# Shaping a Minibinder for an Archaeal Metal-Dependent Regulator

A methionine on a helix of the target, a metal-dependent transcriptional regulator from Archaea, gave this site its character. Its flexible, nonpolar side chain lay beside a tyrosine, amid charged residues, and both helices of a 63-residue minibinder reached it.

Target sequence: MEDYLEAIYDLEMEKGYATTGEISSHLNINPASVTEMIQKLGRLGFVTYKKYRGVALTLKGRKAGESIKKRHDILSTFLMLLGIDKETAERDACKIEHDVDPITLDRLEKFVQFIQDAPHDPKWLKHFRYYIKTGEHPKCNKV

Starting binder sequence: SNFFRRRFIINKEIRKLQRILFAIMDAMDRGGLSPEQQRRAEEREAILREQIRELKRELRKMN

The two are predicted to dock like this:
Amino acid sequence: MEDYLEAIYDLEMEKGYATTGEISSHLNINPASVTEMIQKLGRLGFVTYKKYRGVALTLKGRKAGESIKKRHDILSTFLMLLGIDKETAERDACKIEHDVDPITLDRLEKFVQFIQDAPHDPKWLKHFRYYIKTGEHPKCNKV
Amino acid sequence: SNFFRRRFIINKEIRKLQRILFAIMDAMDRGGLSPEQQRRAEEREAILREQIRELKRELRKMN
């Protein structure tokens, strides 16, 4: 369900429209399954049909899509802060993002923002990356 | 030169532009625009999509 909302969000932003065929291609899911999920999302108030644009997100659907994308970004950024490469962090964020409780996401968001709002990288982050490479804490004056 | 700060700024700008783009799409969907207003909305839509694409390209180059 969340993967569909994200796909429709991205297709609307990229192309201005989202047909069931494009959603099927984007998600690599057969068209019959896509049609069934779109009908379910319509009943739940997340999507509607627009005559010239195909499947479109409602206001409720857009808020959900934005939230899903933000959650992914928070998780992937946190993993990159730990020193994980971008490609691995984004892949692993996709694997875990649906299983993380709201309080955990709230704290991760605040932690990530705390780092991002700083003009310079925190010294403890540089010390942590040194520890990743060496297995040792840096000396006071060396990192 | 904070990599995470730069990435955050770019992502924040993308989300801002996406909200504006949705507002324009909603205005066109409601109807009642003159032909001139419709053309202007479509032009703004195209500009915003290109701006979003450029910012996404910039994000992909970061690493």

Every structure and outcome here reflects how a predictive model saw the interface, and none was measured in a laboratory.

The binder's first helix supplied most of the contacts. Its early turns lay against target M80, L81 and Q116, its middle crossed target Y9 and M13, and its far end met target K50 and R53. Each trial made one or more substitutions in the incumbent, the best design up to that point, and was judged against it.

## The middle and far end of the first helix

Trial 1 made F22->Q, replacing a binder ring that rested against target Y9, E12, M13 and R62. The substitution was predicted to be severely deleterious. The variant could not be placed on the target with confidence, probably because a flexible amide was a poor replacement for a broad aromatic face.

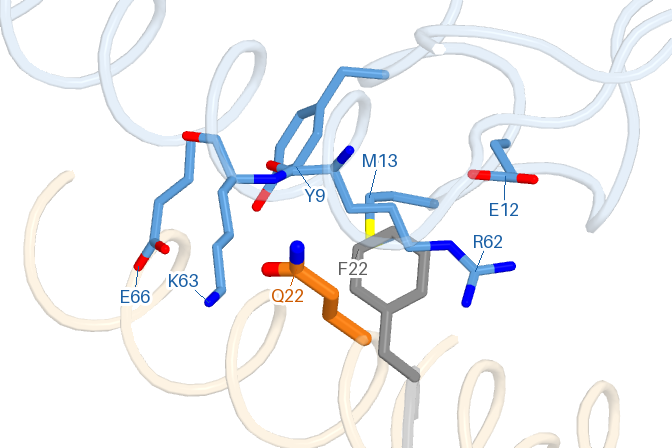
F22->Q near target Y9, E12, M13 and R62, with the old side chain gray, the new one orange and target residues blue. The close-ups each come from a single predicted structure, whose polar contacts are dashed; the discussion ignores those that don't recur across predictions.

Trial 2 introduced D29->E, lengthening a binder acid that formed salt bridges with target K50 and R53. This was predicted to diminish binding. The glutamate kept the bridge to K50 but lost the one to R53, suggesting that the shorter aspartate held its charge at a better distance for both partners.

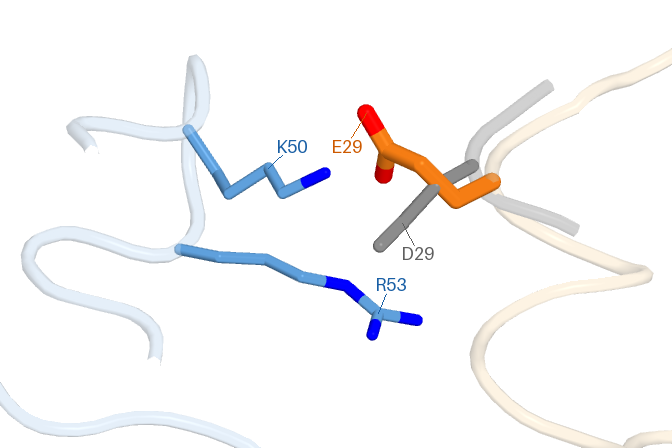
D29->E beside target K50 and R53.

Trial 3 tested F22->Y at the ring lying on target Y9, E12, M13 and R62. It was predicted to be beneficial, and the variant became the incumbent. Tyrosine preserved the packing and added a hydrogen bond to target E12. The likely advantage was a polar contact gained without sacrificing the ring, although contacts also shifted elsewhere.

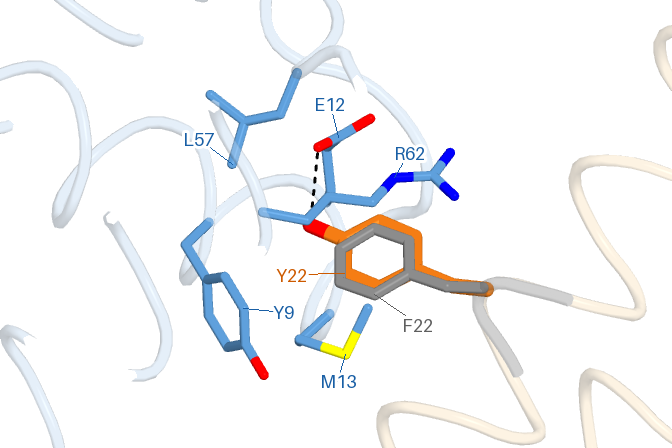
F22->Y among target Y9, E12, M13, L57 and R62.

In trial 4, M25->R replaced a binder methionine that leaned on target G16 and R53. The change was predicted to be highly damaging. Arginine made a hydrogen bond to the backbone of G16, but it also brought a positive charge close to R53, and the repulsion probably outweighed the new bond.

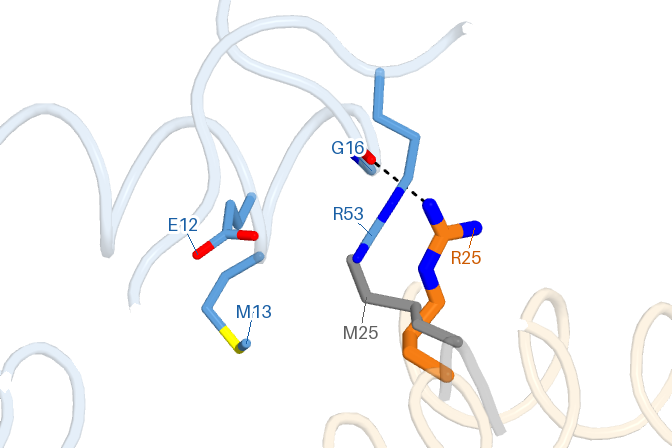
M25->R near target E12, M13, G16 and R53.

## The amino end and the second helix

Trial 5 combined F4->R, Y22->Q and R49->K. Binder F4 had contacted target T77, M80, L81 and L125, while binder Y22 covered the patch around target M13 and binder R49 donated hydrogen bonds to the backbone of target E12 and M13. Together the substitutions were predicted to diminish binding sharply, and no reliable placement emerged. Glutamine at position 22 could have sufficed, given trial 1, so little could be learned about the other two.

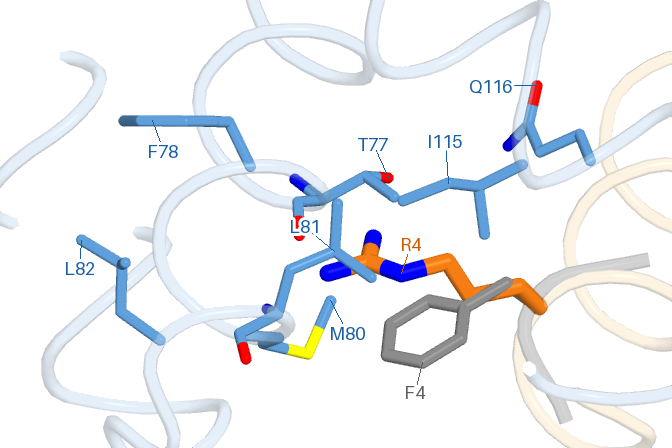
F4->R, overlaid on the earlier design's pose, near target T77, M80, L81 and I115.

Trial 6 paired F8->R with M25->R, changing binder residues that touched target Q116 in the first case and target G16 and R53 in the second. The pair was predicted to be strongly deleterious. Binder R8 gained a hydrogen bond to target Q116 and a salt bridge with target D117, but binder R25 again sat near target R53. As in trial 4, like charges were the probable cause.

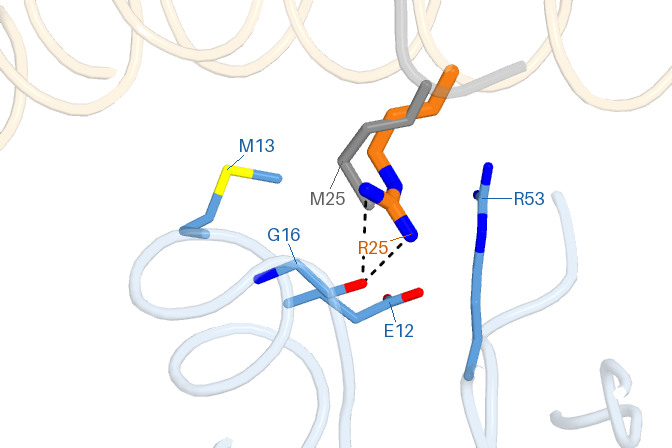
M25->R with target G16 and R53 and the nearby E12 and M13.

Trial 7 made F3->H, F4->L and R5->D. Binder F3 had only grazed target D121, binder F4 lay on the surface around target M80 and L81, and binder R5 bonded to the backbone of target D117. The set was predicted to be damaging. Histidine found no stable partner, leucine kept target M80 and L81 but lost T77 and L125, and aspartate rested on target Q116 without the backbone bond. Either reduced packing or the lost bond could have been responsible.

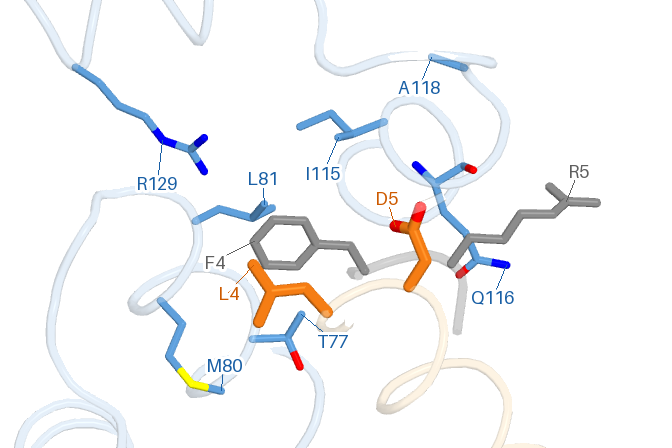
F4->L and R5->D near target T77, M80, L81 and Q116.

Trial 8 brought together F3->I, N11->S and L59->M. Binder N11 had a hydrogen bond to target D73, whereas binder F3 and L59 merely brushed target D121 and K86, respectively. The combination was predicted to be neutral, and the incumbent stayed. Serine lost the bond and the other two positions remained marginal, which suggested that the bond to D73 contributed little.

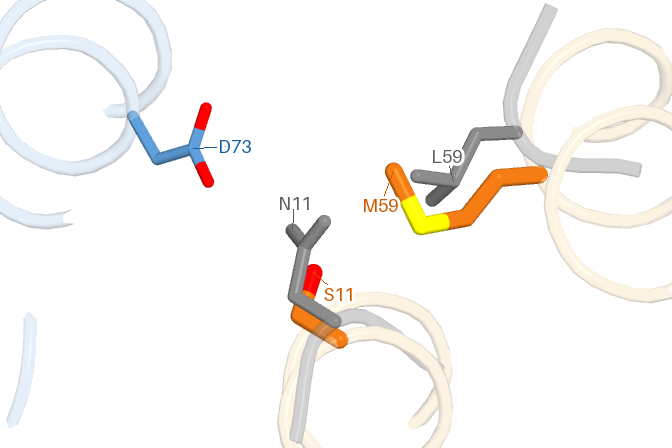
N11->S and L59->M with target D73.

Trial 9 comprised R15->Y, R49->L and L59->K. Binder R15 had lightly touched target E66 and D73, binder R49 held the backbone of target E12 and M13, and binder L59 skimmed target K86. These changes were predicted to diminish binding greatly. Yet each made new contacts: tyrosine with target K70 and D73, leucine with target M13, E14 and K15, and lysine through a salt bridge with target D73. Losing the backbone hydrogen bonds of binder R49 was a plausible cause, though no trial isolated it.

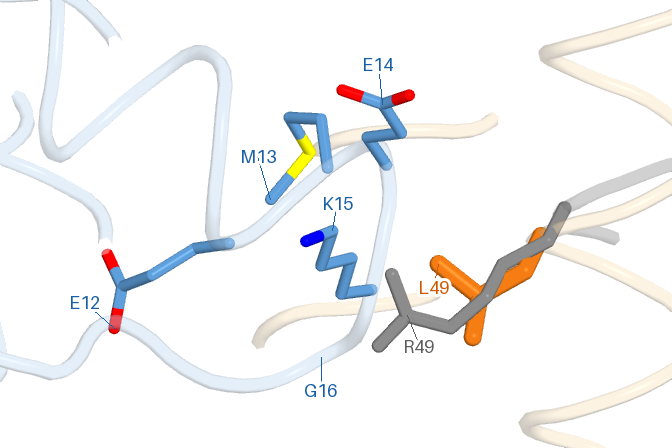
R49->L beside target E12, M13, E14 and K15.

In trial 10, F8->L and L59->F altered one binder residue resting on target Q116 and another at the fringe of target K86. The pair was predicted to be tolerated, with no gain, and was not retained. Leucine still met Q116, and the new phenylalanine's backbone formed a hydrogen bond to K86. Position 8 apparently did not require a ring.

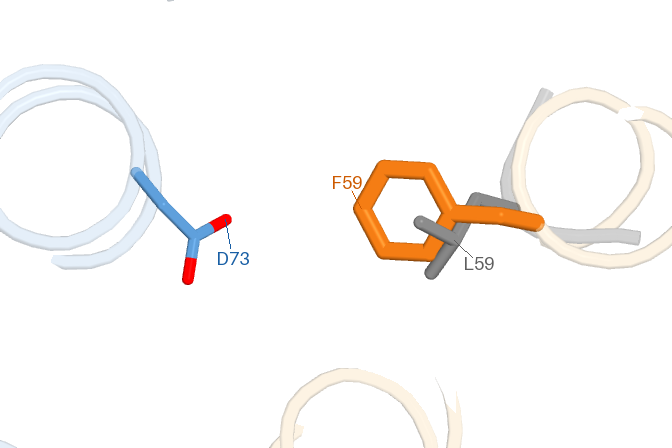
L59->F with target D73.

## The flanks and the central patch

Trial 11 joined F4->Y to M28->E. Binder F4 had lain against target T77, M80, L81 and L125, while binder M28 scarcely reached target R53. The pair was predicted to boost binding, and both substitutions entered the incumbent. Tyrosine settled against target L81, I115, D121 and L125 and formed a hydrogen bond to target R129, while glutamate made a salt bridge with target R53. A hydroxyl at the edge of a nonpolar patch and an acid beside a base were both plausible gains, but their shares could not be separated.

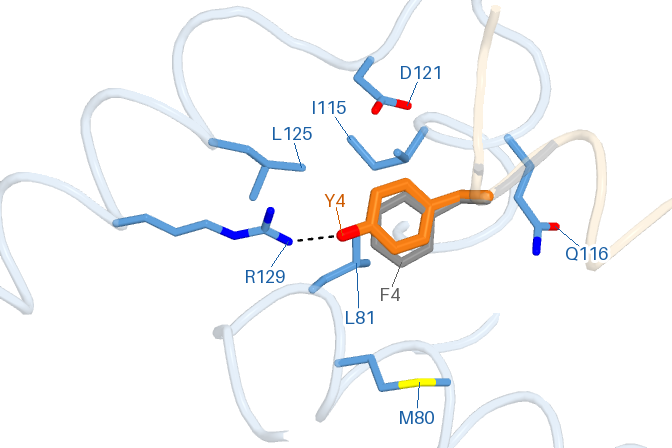
F4->Y among target L81, I115, D121, L125 and R129.

Trial 12 made S1->K, F8->Q and Y22->Q. Binder S1 had fleeting contact with target P119, H120 and D121, binder F8 met target Q116, and binder Y22 occupied the patch around target M13. The outcome was predicted to be severely damaging. As with every variant carrying glutamine at position 22, no dependable binding arrangement was found, pointing again to the missing ring.

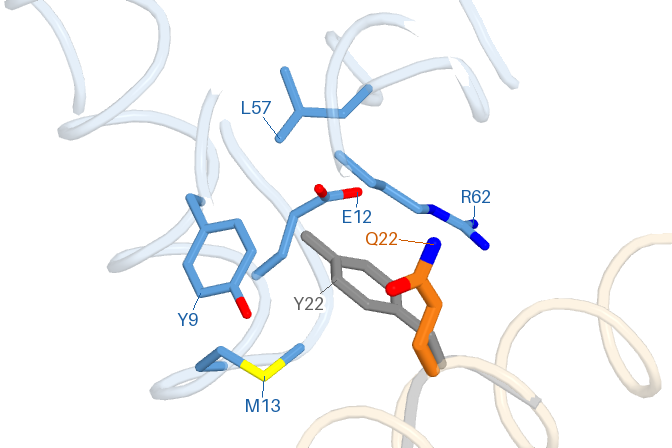
Y22->Q, overlaid on the earlier design's pose, near target Y9, E12, M13 and R62.

Trial 13 combined F3->W, F8->R and A41->Y. The backbone of binder F3 had bonded to target D121, binder F8 touched target Q116, and binder A41 had no lasting target contact. The set was predicted to be neutral and was not carried forward. Tryptophan reached target M80, arginine added a salt bridge with target D117, and tyrosine found no partner. The contacts did not explain why these additions brought no net gain.

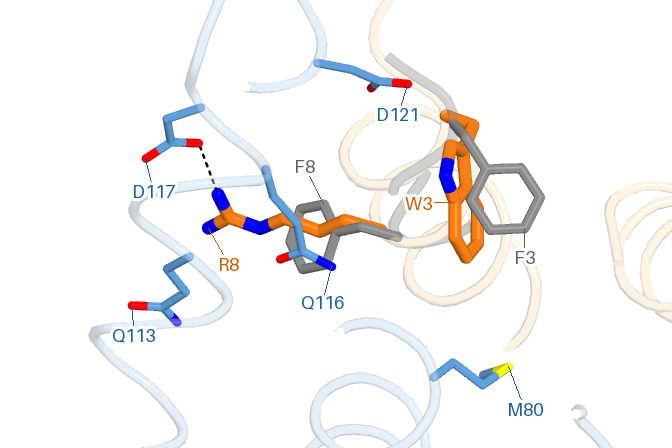
F8->R and F3->W near target M80, Q116, D117 and D121.

Trial 14 tested N63->Q at the binder's carboxyl terminus, which had rested against target K86. It was predicted to be tolerated but no better, leaving the incumbent in place. Glutamine made no persistent contact, while the backbone of binder L59 bonded to K86. The terminal contact seemed dispensable or easily replaced.

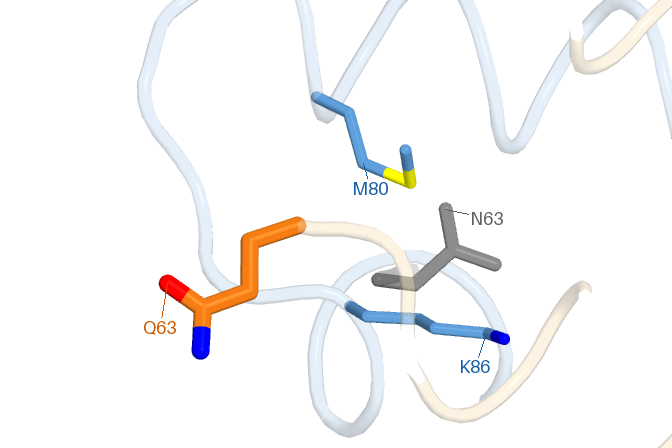
N63->Q near target M80 and K86.

In trial 15, Y22->L replaced the binder ring that covered target Y9, M13 and R62 and bonded to target E12. The substitution was predicted to be strongly deleterious, and the binder's position on the target became uncertain. Since phenylalanine had served here without a hydroxyl, the likely requirement was a large, flat ring, which leucine's nonpolar character alone could not replace.

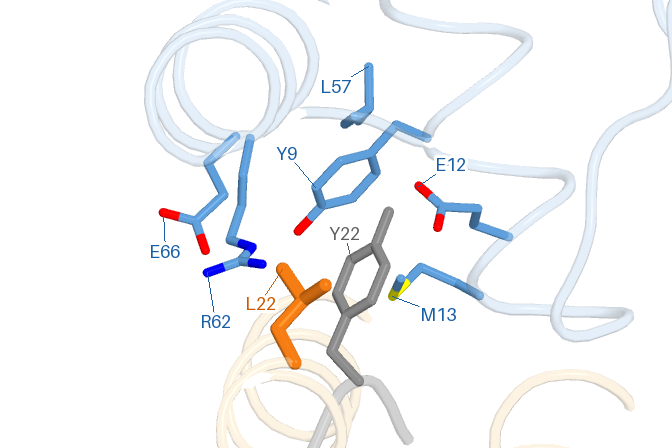
Y22->L among target Y9, E12, M13 and R62.

Trial 16 introduced F3->W, Q37->R and M62->V. Binder F3 had a backbone hydrogen bond to target D121, and neither of the other residues engaged the target steadily. The set was predicted to be advantageous and became the incumbent. Tryptophan spread across target T77, M80 and L81, binder Y4 gained a hydrogen bond to target D121, and the new arginine and valine made no stable target contact. Broader packing may have helped, but F3->W had also appeared in the neutral trial 13, so it could not take the credit alone.

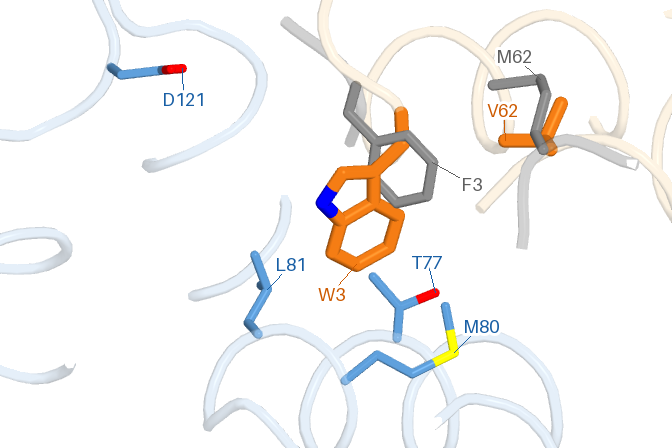
F3->W and M62->V with target T77, M80, L81 and D121.

## The whole interface

The best design came from trial 16 and carried F3->W, F4->Y, F22->Y, M28->E, Q37->R and M62->V. It was predicted to bind far better than the starting design, with a confidently modelled interface.

Final binder sequence: SNWYRRRFIINKEIRKLQRILYAIMDAEDRGGLSPERQRRAEEREAILREQIRELKRELRKVN

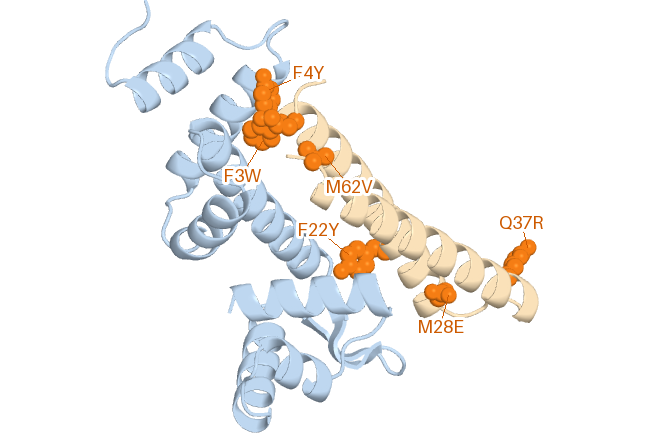
The final complex, with the target pale blue, the binder pale orange and side chains that differ from the start as orange spheres.

Above all, the predictions favor an aromatic ring at binder position 22 against target Y9, M13 and R62, preferably tyrosine, which can also bond to target E12. Near target K50 and R53 they favor acids: aspartate over glutamate at binder position 29 and, less certainly, glutamate at 28. Large aromatics at binder positions 3 and 4 appear to suit the surface around target M80 and L81, and arginine at binder position 49 seems worth keeping for its bonds to the target backbone, though both lessons rest on combined substitutions. Binder positions 8, 11, 59 and 63 appear more forgiving. The clearest things to avoid are glutamine or leucine at binder position 22 and arginine at 25, where the uncharged methionine is the preferred neighbour for target R53.